Scientist: The target is the regulatory protein RecX from Pseudoalteromonas: MDEQTKQKLKNYVLWLLGRQEYSKKELAQKLRMKDASEDYIEQLLSWCESLGYIDEKRYCESFLRRQINKGLGQKRVLAEATNKGVDRAQLMTLIEEQEIDWFELALETYQRKYGLGDKQLDYKEKAKRVRYMMYRGFGYEEINFAMQATIGD

The starting design is a 90-residue minibinder: GGGRPGETEEEFQRRQARLVLKQRAARDLAEDALAAVDRRRGTPEERREAVRRAAEALREVLEEAAEDPSLLLPEAVEDARELLRRLERQ

Predicted structure:
């Protein structure tokens, strides 16, 4: 590739990285769509890595942070990770290291949706709430904990 | 290019990257603070402190960007301003 083309690709990558975190894989794919050579892709991304723009662990941490701040359960976080191309093994390691409390997150998510302290719920309302919490990615044990803690018994 | 007399391109790029990373860290603080308010995490004082810290971090990024407009993309500056406005409404 000529030097003018290399400079345009460099400017494009810096423009992307100036806006948000990207994985190396995501950037490589975007550069391939711009017809960058594999040799230059490796050279350019290695250089971006040396500047600190690309960090696989930081990318995974940013992803996990966003999911937790959305109040999503572990099952849905793992499904979203697949969609975003986040390394599953690294994500599980981070979840363990950060000691994510999925029961507390379920309680938080439940109370945000349904409020604090409620009267008895009939079977139909309970089932509806369980379905919502399952959709958010929580398991039955986490949902039962959240409902029992909120209703007071 | 172009921030300081005598600065090499590599020195400029490292200075640019540092501010971009500072902006990303400030965004993380802002997202955590807004989530804490929205989800009622911690005590009210802890939430207020998180909001104050995130707003301060964003103000620092914006001040540095204003001193040298070549460091952050205009879009990144506007994103930081919008986050700051959201925090100030808390």
């Amino acid at each position: 590739m000529d030097e003018q083309t290399k400079q345009k690709l460099k400017n494009y990558v810096l423009w992307l990285l100036g806006r948000q975190e990207y994985s190396k894989k995501e950037l490589a794919q975007k550069l391939r769509m711009k017809d960058a050579s594999e040799d230059y892709i490796e050279q350019l991304l290695s250089w971006c890595e040396s500047l600190g723009y690309i960090d696989e662990k930081r990318y995974c941490e940013s992803f996990l942070r966003r999911q937790i701040n959305k109040g999503l359960g572990q099952k849905r976080v793992l499904a979203e990770a697949t969609n975003k191309g986040v390394d599953r093994a690294q994500l599980m390691t981070l979840i363990e290291e950060q000691e994510i409390d999925w029961f507390e997150l379920a309680l938080e998510t439940y109370q945000r949706k349904y409020g604090l302290g409620d009267k008895q719920l009939d079977y139909k309302e309970k089932a509806k709430r369980v379905r919502y919490m399952m959709y958010r990615g929580f398991g039955y044990e986490e949902i039962n904990f959240a409902m029992q803690a909120t209703i007071g018994d | 290019g172009g921030g300081r007399p005598g600065e090499t391109e590599e020195e400029f790029q490292r200075r640019q990257a540092r501010l971009v990373l500072k902006q990303r860290a400030a965004r993380d603080l802002a997202e955590d603070a807004l989530a804490a308010v929205d989800r009622r995490r911690g005590t009210p004082e802890e939430r207020r402190e998180a909001v104050r810290r995130a707003a301060e971090a964003l103000r620092e990024v914006l001040e540095e960007a204003a001193e040298d407009p070549s460091l952050l993309l205009p879009e990144a500056v506007e994103d930081a301003r919008e986050l700051l406005r959201r925090l100030e409404r808390q």

Where do they meet?

Colleague: The binder's long first helix runs from a hydrophobic patch around target Leu14, Trp47, Leu51 and Tyr53, past target Arg65 and Asn69, to target Glu108 and Arg112. The binder's third helix lies near target Trp15 and Arg19. Every structure and binding outcome here is computed, and none is measured.

Scientist: The first candidate changes binder Gln16 to Arg. The glutamine only grazes target Tyr53. Is predicted binding worse than for the incumbent, our best design so far?

Colleague: No, they're comparable. The arginine hydrogen-bonds to target Tyr53 and the backbone of target Leu14, perhaps gaining little because such bonds replace ones to water. The starting design stays.

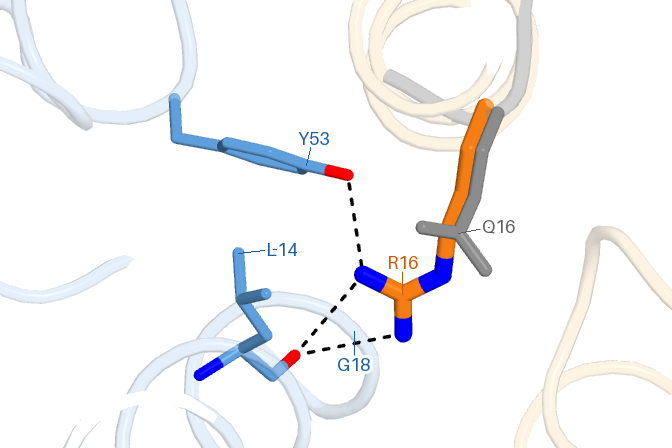
Binder Gln16 to Arg near target Leu14, Gly18 and Tyr53, with the old side chain gray, the new one orange and target residues blue. Only one of the repeated predictions is pictured each time, with dashes for its possible hydrogen bonds; the text goes by what most predictions agree on, which may be fewer bonds.

Scientist: Binder Arg41, in the loop after the first helix, forms a salt bridge with target Glu108 and hydrogen bonds to target Asn69 and the Ile68 backbone. How would you label Arg41 to Gln?

Colleague: Detrimental, by prediction. Glutamine keeps no steady contact, probably because it lacks both the reach and the positive charge.

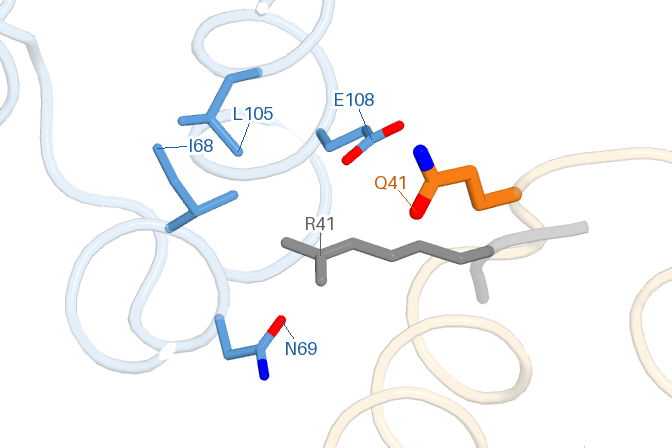
Binder Arg41 to Gln, with target Ile68, Asn69, Leu105 and Glu108.

Scientist: Binder Glu31, in the first helix, brushes target Arg66 and Asn69. Does Glu31 to Gln impair binding?

Colleague: No, predicted binding is intact, though no better. Glutamine still brushes target Asn69, and the negative charge seems to contribute little.

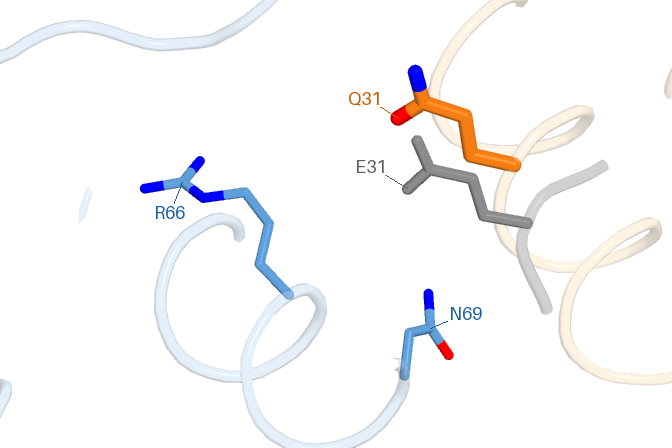
Binder Glu31 to Gln, with target Arg66 and Asn69.

Scientist: Binder Gln13, early in that helix, rests against target Trp47. What does Gln13 to Ile do?

Colleague: Predicted binding is essentially unchanged. Isoleucine meets target Leu14, Trp47 and Leu51, a reasonable hydrophobic match, but the wider contact brings no advantage and Gln13 stays.

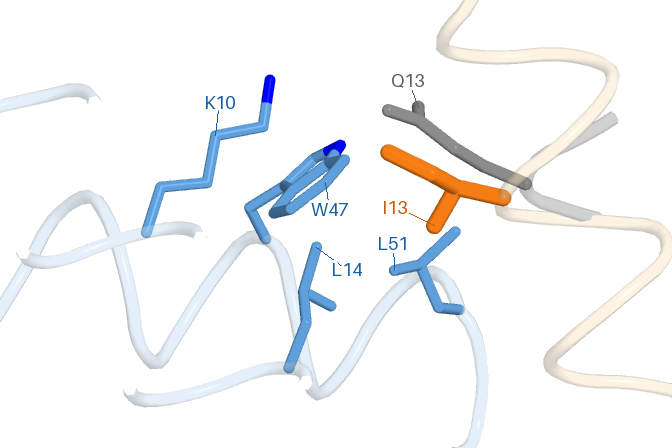
Binder Gln13 to Ile, with target Lys10, Leu14, Trp47 and Leu51.

Scientist: Binder Arg24 hydrogen-bonds to the target backbone at Leu17, Gln20 and Tyr53, and pairs with target Glu21 near target Arg58. Is Arg24 to Ser expected to bind worse?

Colleague: No, about the same. Serine keeps just a hydrogen bond to target Glu21. Relief of repulsion from Arg58 may offset the losses, as may new contacts of binder Ala17 and Leu21 with target Tyr53. Arg24 remains.

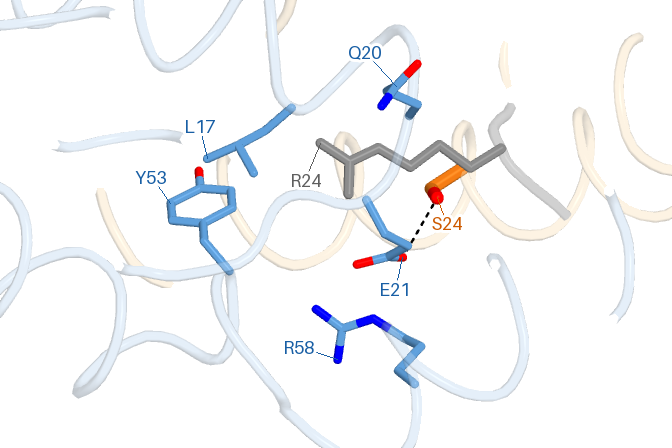
Binder Arg24 to Ser, with target Leu17, Gln20, Glu21, Tyr53 and Arg58.

Scientist: Binder Arg39 ends the first helix. It pairs with target Glu108 and hydrogen-bonds to target Thr109 and the Lys70 backbone, close to target Arg112 and Arg136. Is Arg39 to Phe beneficial, detrimental or neutral?

Colleague: Beneficial in the prediction, and it becomes the incumbent. The ring nestles against target Lys70, Gly71, Glu108, Thr109 and Arg112. It probably covers their nonpolar portions while removing a positive charge from beside the target's arginines.

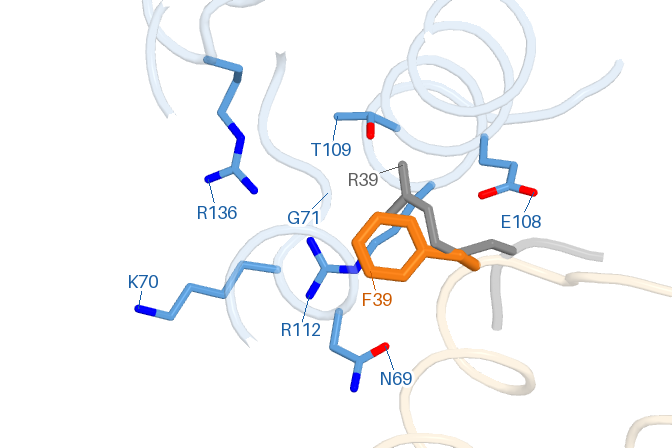
Binder Arg39 to Phe, with target Lys70, Gly71, Glu108, Thr109, Arg112 and Arg136.

Scientist: Next door in the loop, binder Arg40 just reaches target Leu116. Does Arg40 to Met impair binding?

Colleague: Yes, predicted binding is impaired. Methionine finds no steady partner, and distant contacts around binder Gln13 shift. Losing so light a touch hardly explains the result.

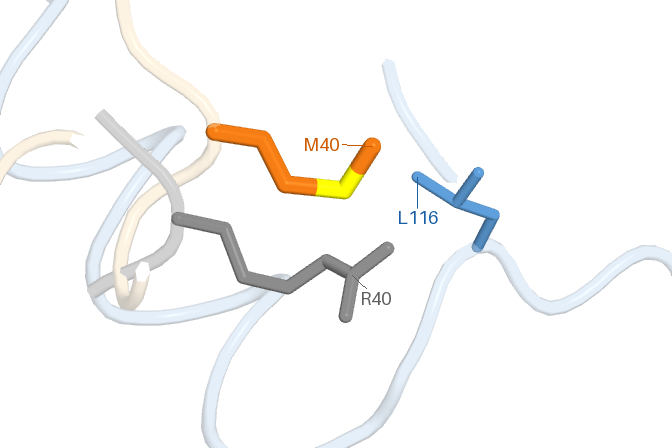
Binder Arg40 to Met, with target Leu116.

Scientist: Binder Phe39 lies against target Lys70, Gly71, Glu108, Thr109 and Arg112. What follows from Phe39 to Trp?

Colleague: Modelled binding becomes weaker. Tryptophan touches the same residues, while binder Asp38 stops resting against target Arg112. The larger ring may fit this spot less comfortably, so Phe39 stays.

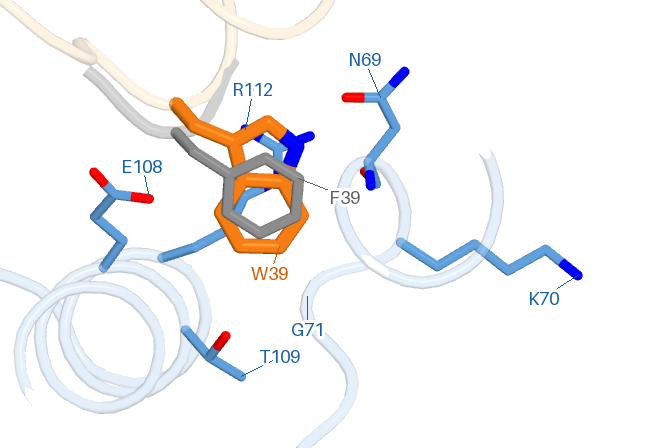
Binder Phe39 to Trp, with target Lys70, Gly71, Glu108, Thr109 and Arg112.

Scientist: Midway along the first helix, binder Asp28 forms a salt bridge with target Arg65. Is Asp28 to Ile worse than the incumbent?

Colleague: Yes, it is predicted to be worse. Isoleucine still leans on Arg65 but cannot pair with its charge, which suggests that contact alone is insufficient here.

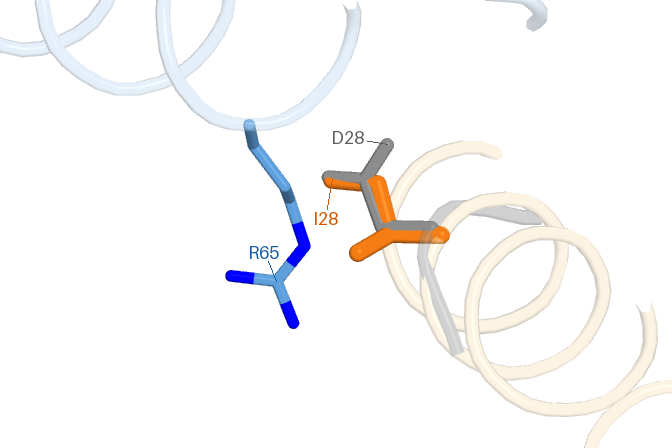
Binder Asp28 to Ile, with target Arg65.

Scientist: Binder Ala17 sits against target Tyr53 and hydrogen-bonds to it through its own backbone. Which label fits Ala17 to Gly?

Colleague: Detrimental, as computed. Glycine hardly meets Tyr53, and binder Val20 loses that ring too. The methyl group likely supports close packing, and glycine also tends to destabilize helices.

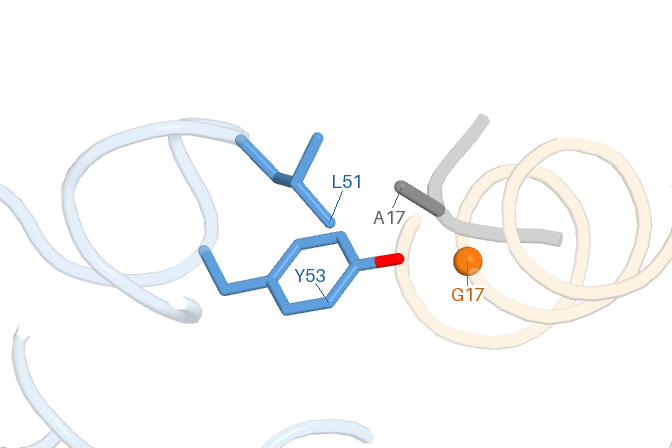
Binder Ala17 to Gly, with target Leu51 and Tyr53.

Scientist: Binder Arg41 still engages target Ile68, Asn69 and Glu108. Does Arg41 to Tyr impair binding?

Colleague: Yes, predicted binding is severely impaired. Tyrosine only skims target Ile68 and Leu105. As with glutamine, the salt bridge and hydrogen bonds vanish, pointing to a need for arginine's long, charged side chain.

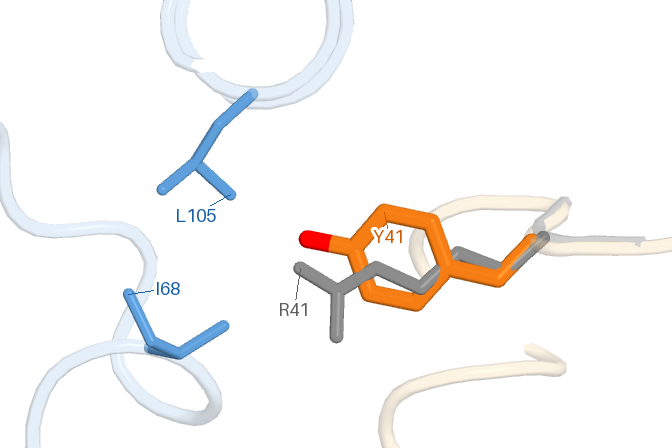
Binder Arg41 to Tyr, with the old binder laid onto the new pose and target Ile68 and Leu105 drawn.

Scientist: In the third helix, binder Ala76 lightly touches target Trp15. What is the consequence of Ala76 to Pro?

Colleague: Predicted binding becomes weaker. Proline grazes target Gly18 and Arg19 instead, and binder Gln13 and Ala17 lose hydrogen bonds to the target. Its rigid ring may alter how the helices sit.

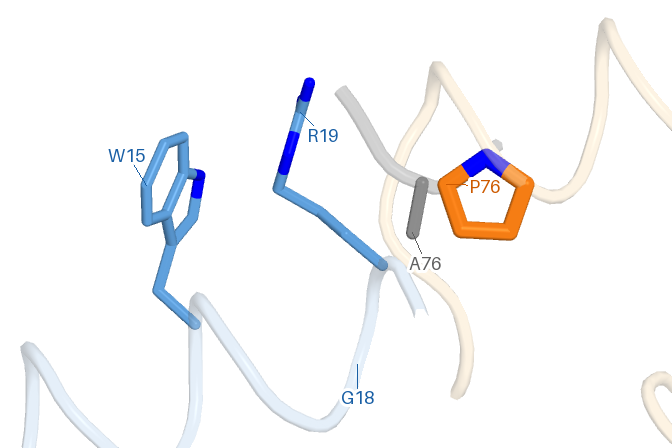
Binder Ala76 to Pro, with target Trp15, Gly18 and Arg19.

Scientist: Late in the first helix, binder Asp38 lies against target Arg112 and forms a salt bridge with it. Does Asp38 to Val bind worse?

Colleague: No, the predictions are comparable. Valine keeps the contact without the charge, so this salt bridge looks more dispensable than the one at binder Asp28. The incumbent is unchanged.

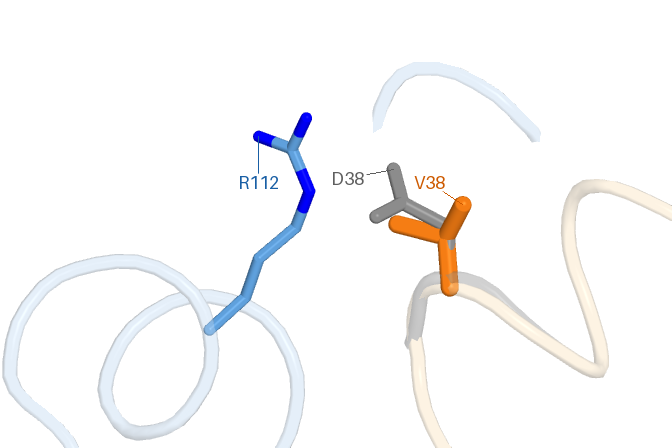
Binder Asp38 to Val, with target Arg112.

Scientist: Binder Asp79, in the third helix, hydrogen-bonds to target Trp15 and pairs with target Arg19. How do you label Asp79 to Ser?

Colleague: Neutral, by prediction, so Asp79 stays. Serine has no steady target contact, but binder Glu9 and Gln13 pick up target Lys10. That rearrangement may compensate, or the original bonds may be worth little.

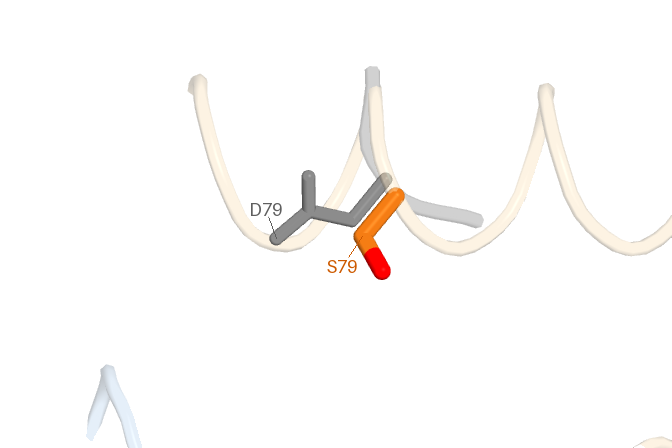
Binder Asp79 to Ser, with the old binder laid onto the new pose and no target residue close enough to draw.

Scientist: In the incumbent, binder Gln16 brushes target Leu14, Trp47 and Tyr53. Does Gln16 to Trp impair binding?

Colleague: Yes, the predicted loss is large. Tryptophan presses against target Leu14, Leu17, Gly18 and Tyr53, but binder Gln13 and Ala17 lose their hydrogen bonds to target Trp47 and Tyr53. A rigid ring may displace the helix where the flexible arginine could adapt.

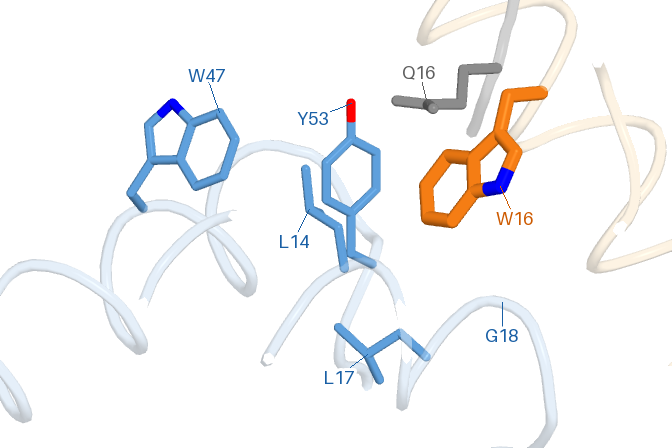
Binder Gln16 to Trp, with target Leu14, Leu17, Gly18, Trp47 and Tyr53.

Scientist: Binder Gln13 now hydrogen-bonds to target Trp47 and rests against both it and target Leu51. What comes of Gln13 to Phe?

Colleague: No real change in expected binding. The ring contacts target Lys10, Leu14 and Trp47, and binder Glu10 takes over the hydrogen bond to Trp47. As with isoleucine, the position seems tolerant, and the mutation isn't kept.

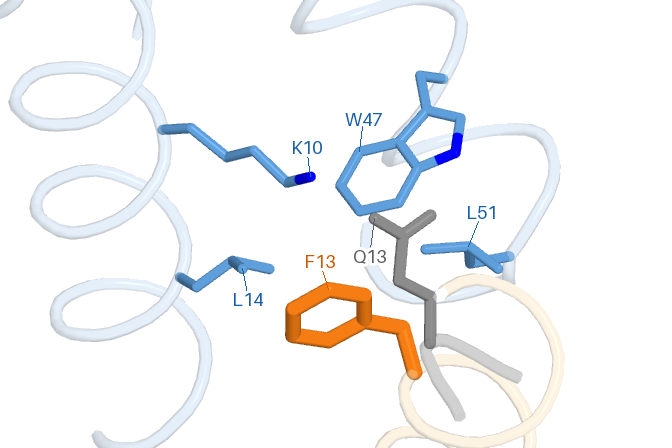
Binder Gln13 to Phe, with target Lys10, Leu14, Trp47 and Leu51.

Scientist: Binder Glu31 makes only a glancing contact with target Asn69. Is Glu31 to His worse than the incumbent?

Colleague: No, it is predicted to be better and becomes the incumbent, joining Phe39. Histidine also just brushes Asn69, so the contacts don't explain the gain. Charge removal alone is a doubtful reason, since glutamine made no difference in the starting design.

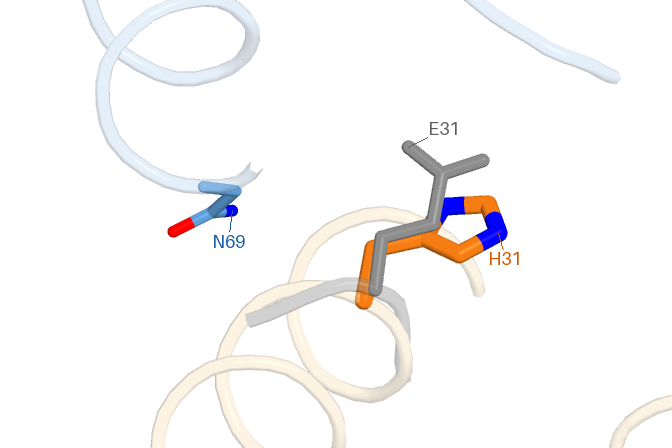
Binder Glu31 to His, with target Asn69.

Scientist: Binder Arg40 still grazes target Leu116. Which label goes to Arg40 to Val?

Colleague: Strongly detrimental in the prediction. Valine has no steady contact, and neighboring binder Phe39 loses target Lys70, Gly71 and Thr109. Since methionine also fares worse, Arg40 may help shape the loop, with branched valine disturbing it more.

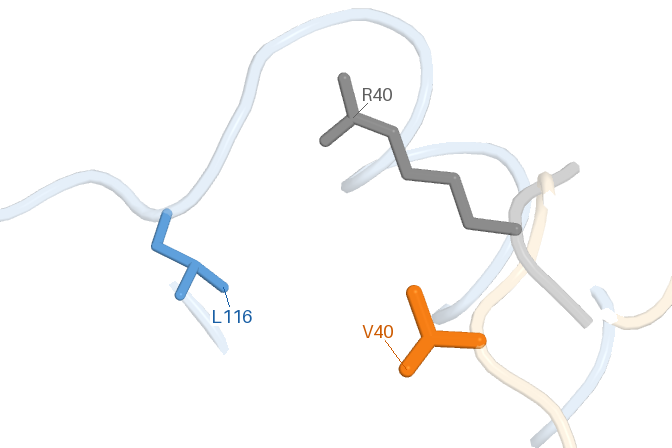
Binder Arg40 to Val, with target Leu116.

Scientist: Which design is best overall?

Colleague: The one carrying Arg39 to Phe and Glu31 to His. It is predicted to bind far better than the start, with a confidently modelled interface: GGGRPGETEEEFQRRQARLVLKQRAARDLAHDALAAVDFRRGTPEERREAVRRAAEALREVLEEAAEDPSLLLPEAVEDARELLRRLERQ

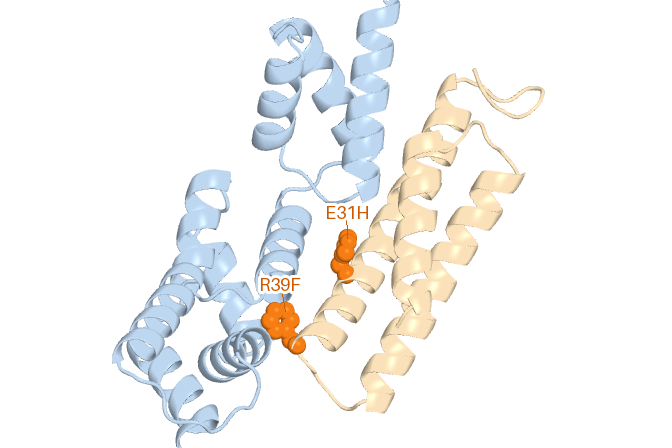
The final complex, with the target pale blue, the binder pale orange and the changed side chains, His31 and Phe39, as orange spheres.

Scientist: So what does this target want from a binder?

Colleague: The predictions favor phenylalanine at binder position 39, against target Lys70, Gly71, Glu108, Thr109 and Arg112, over either arginine or the larger tryptophan. They favor arginine at binder 41 to reach target Glu108 and the Ile68 backbone, and arginine at binder 40 despite its sparse contact. Along the binder's first helix, they favor aspartate at 28 for target Arg65, alanine at 17 against target Tyr53, and histidine at 31 for reasons that remain unclear.

Binder positions 13, 24, 38 and 79 tolerate the substitutions tried, so a visible salt bridge or hydrogen bond isn't always needed. In the binder, the predictions argue against tryptophan at 16, glycine at 17, proline at 76, and uncharged replacements at 28, 40 and 41.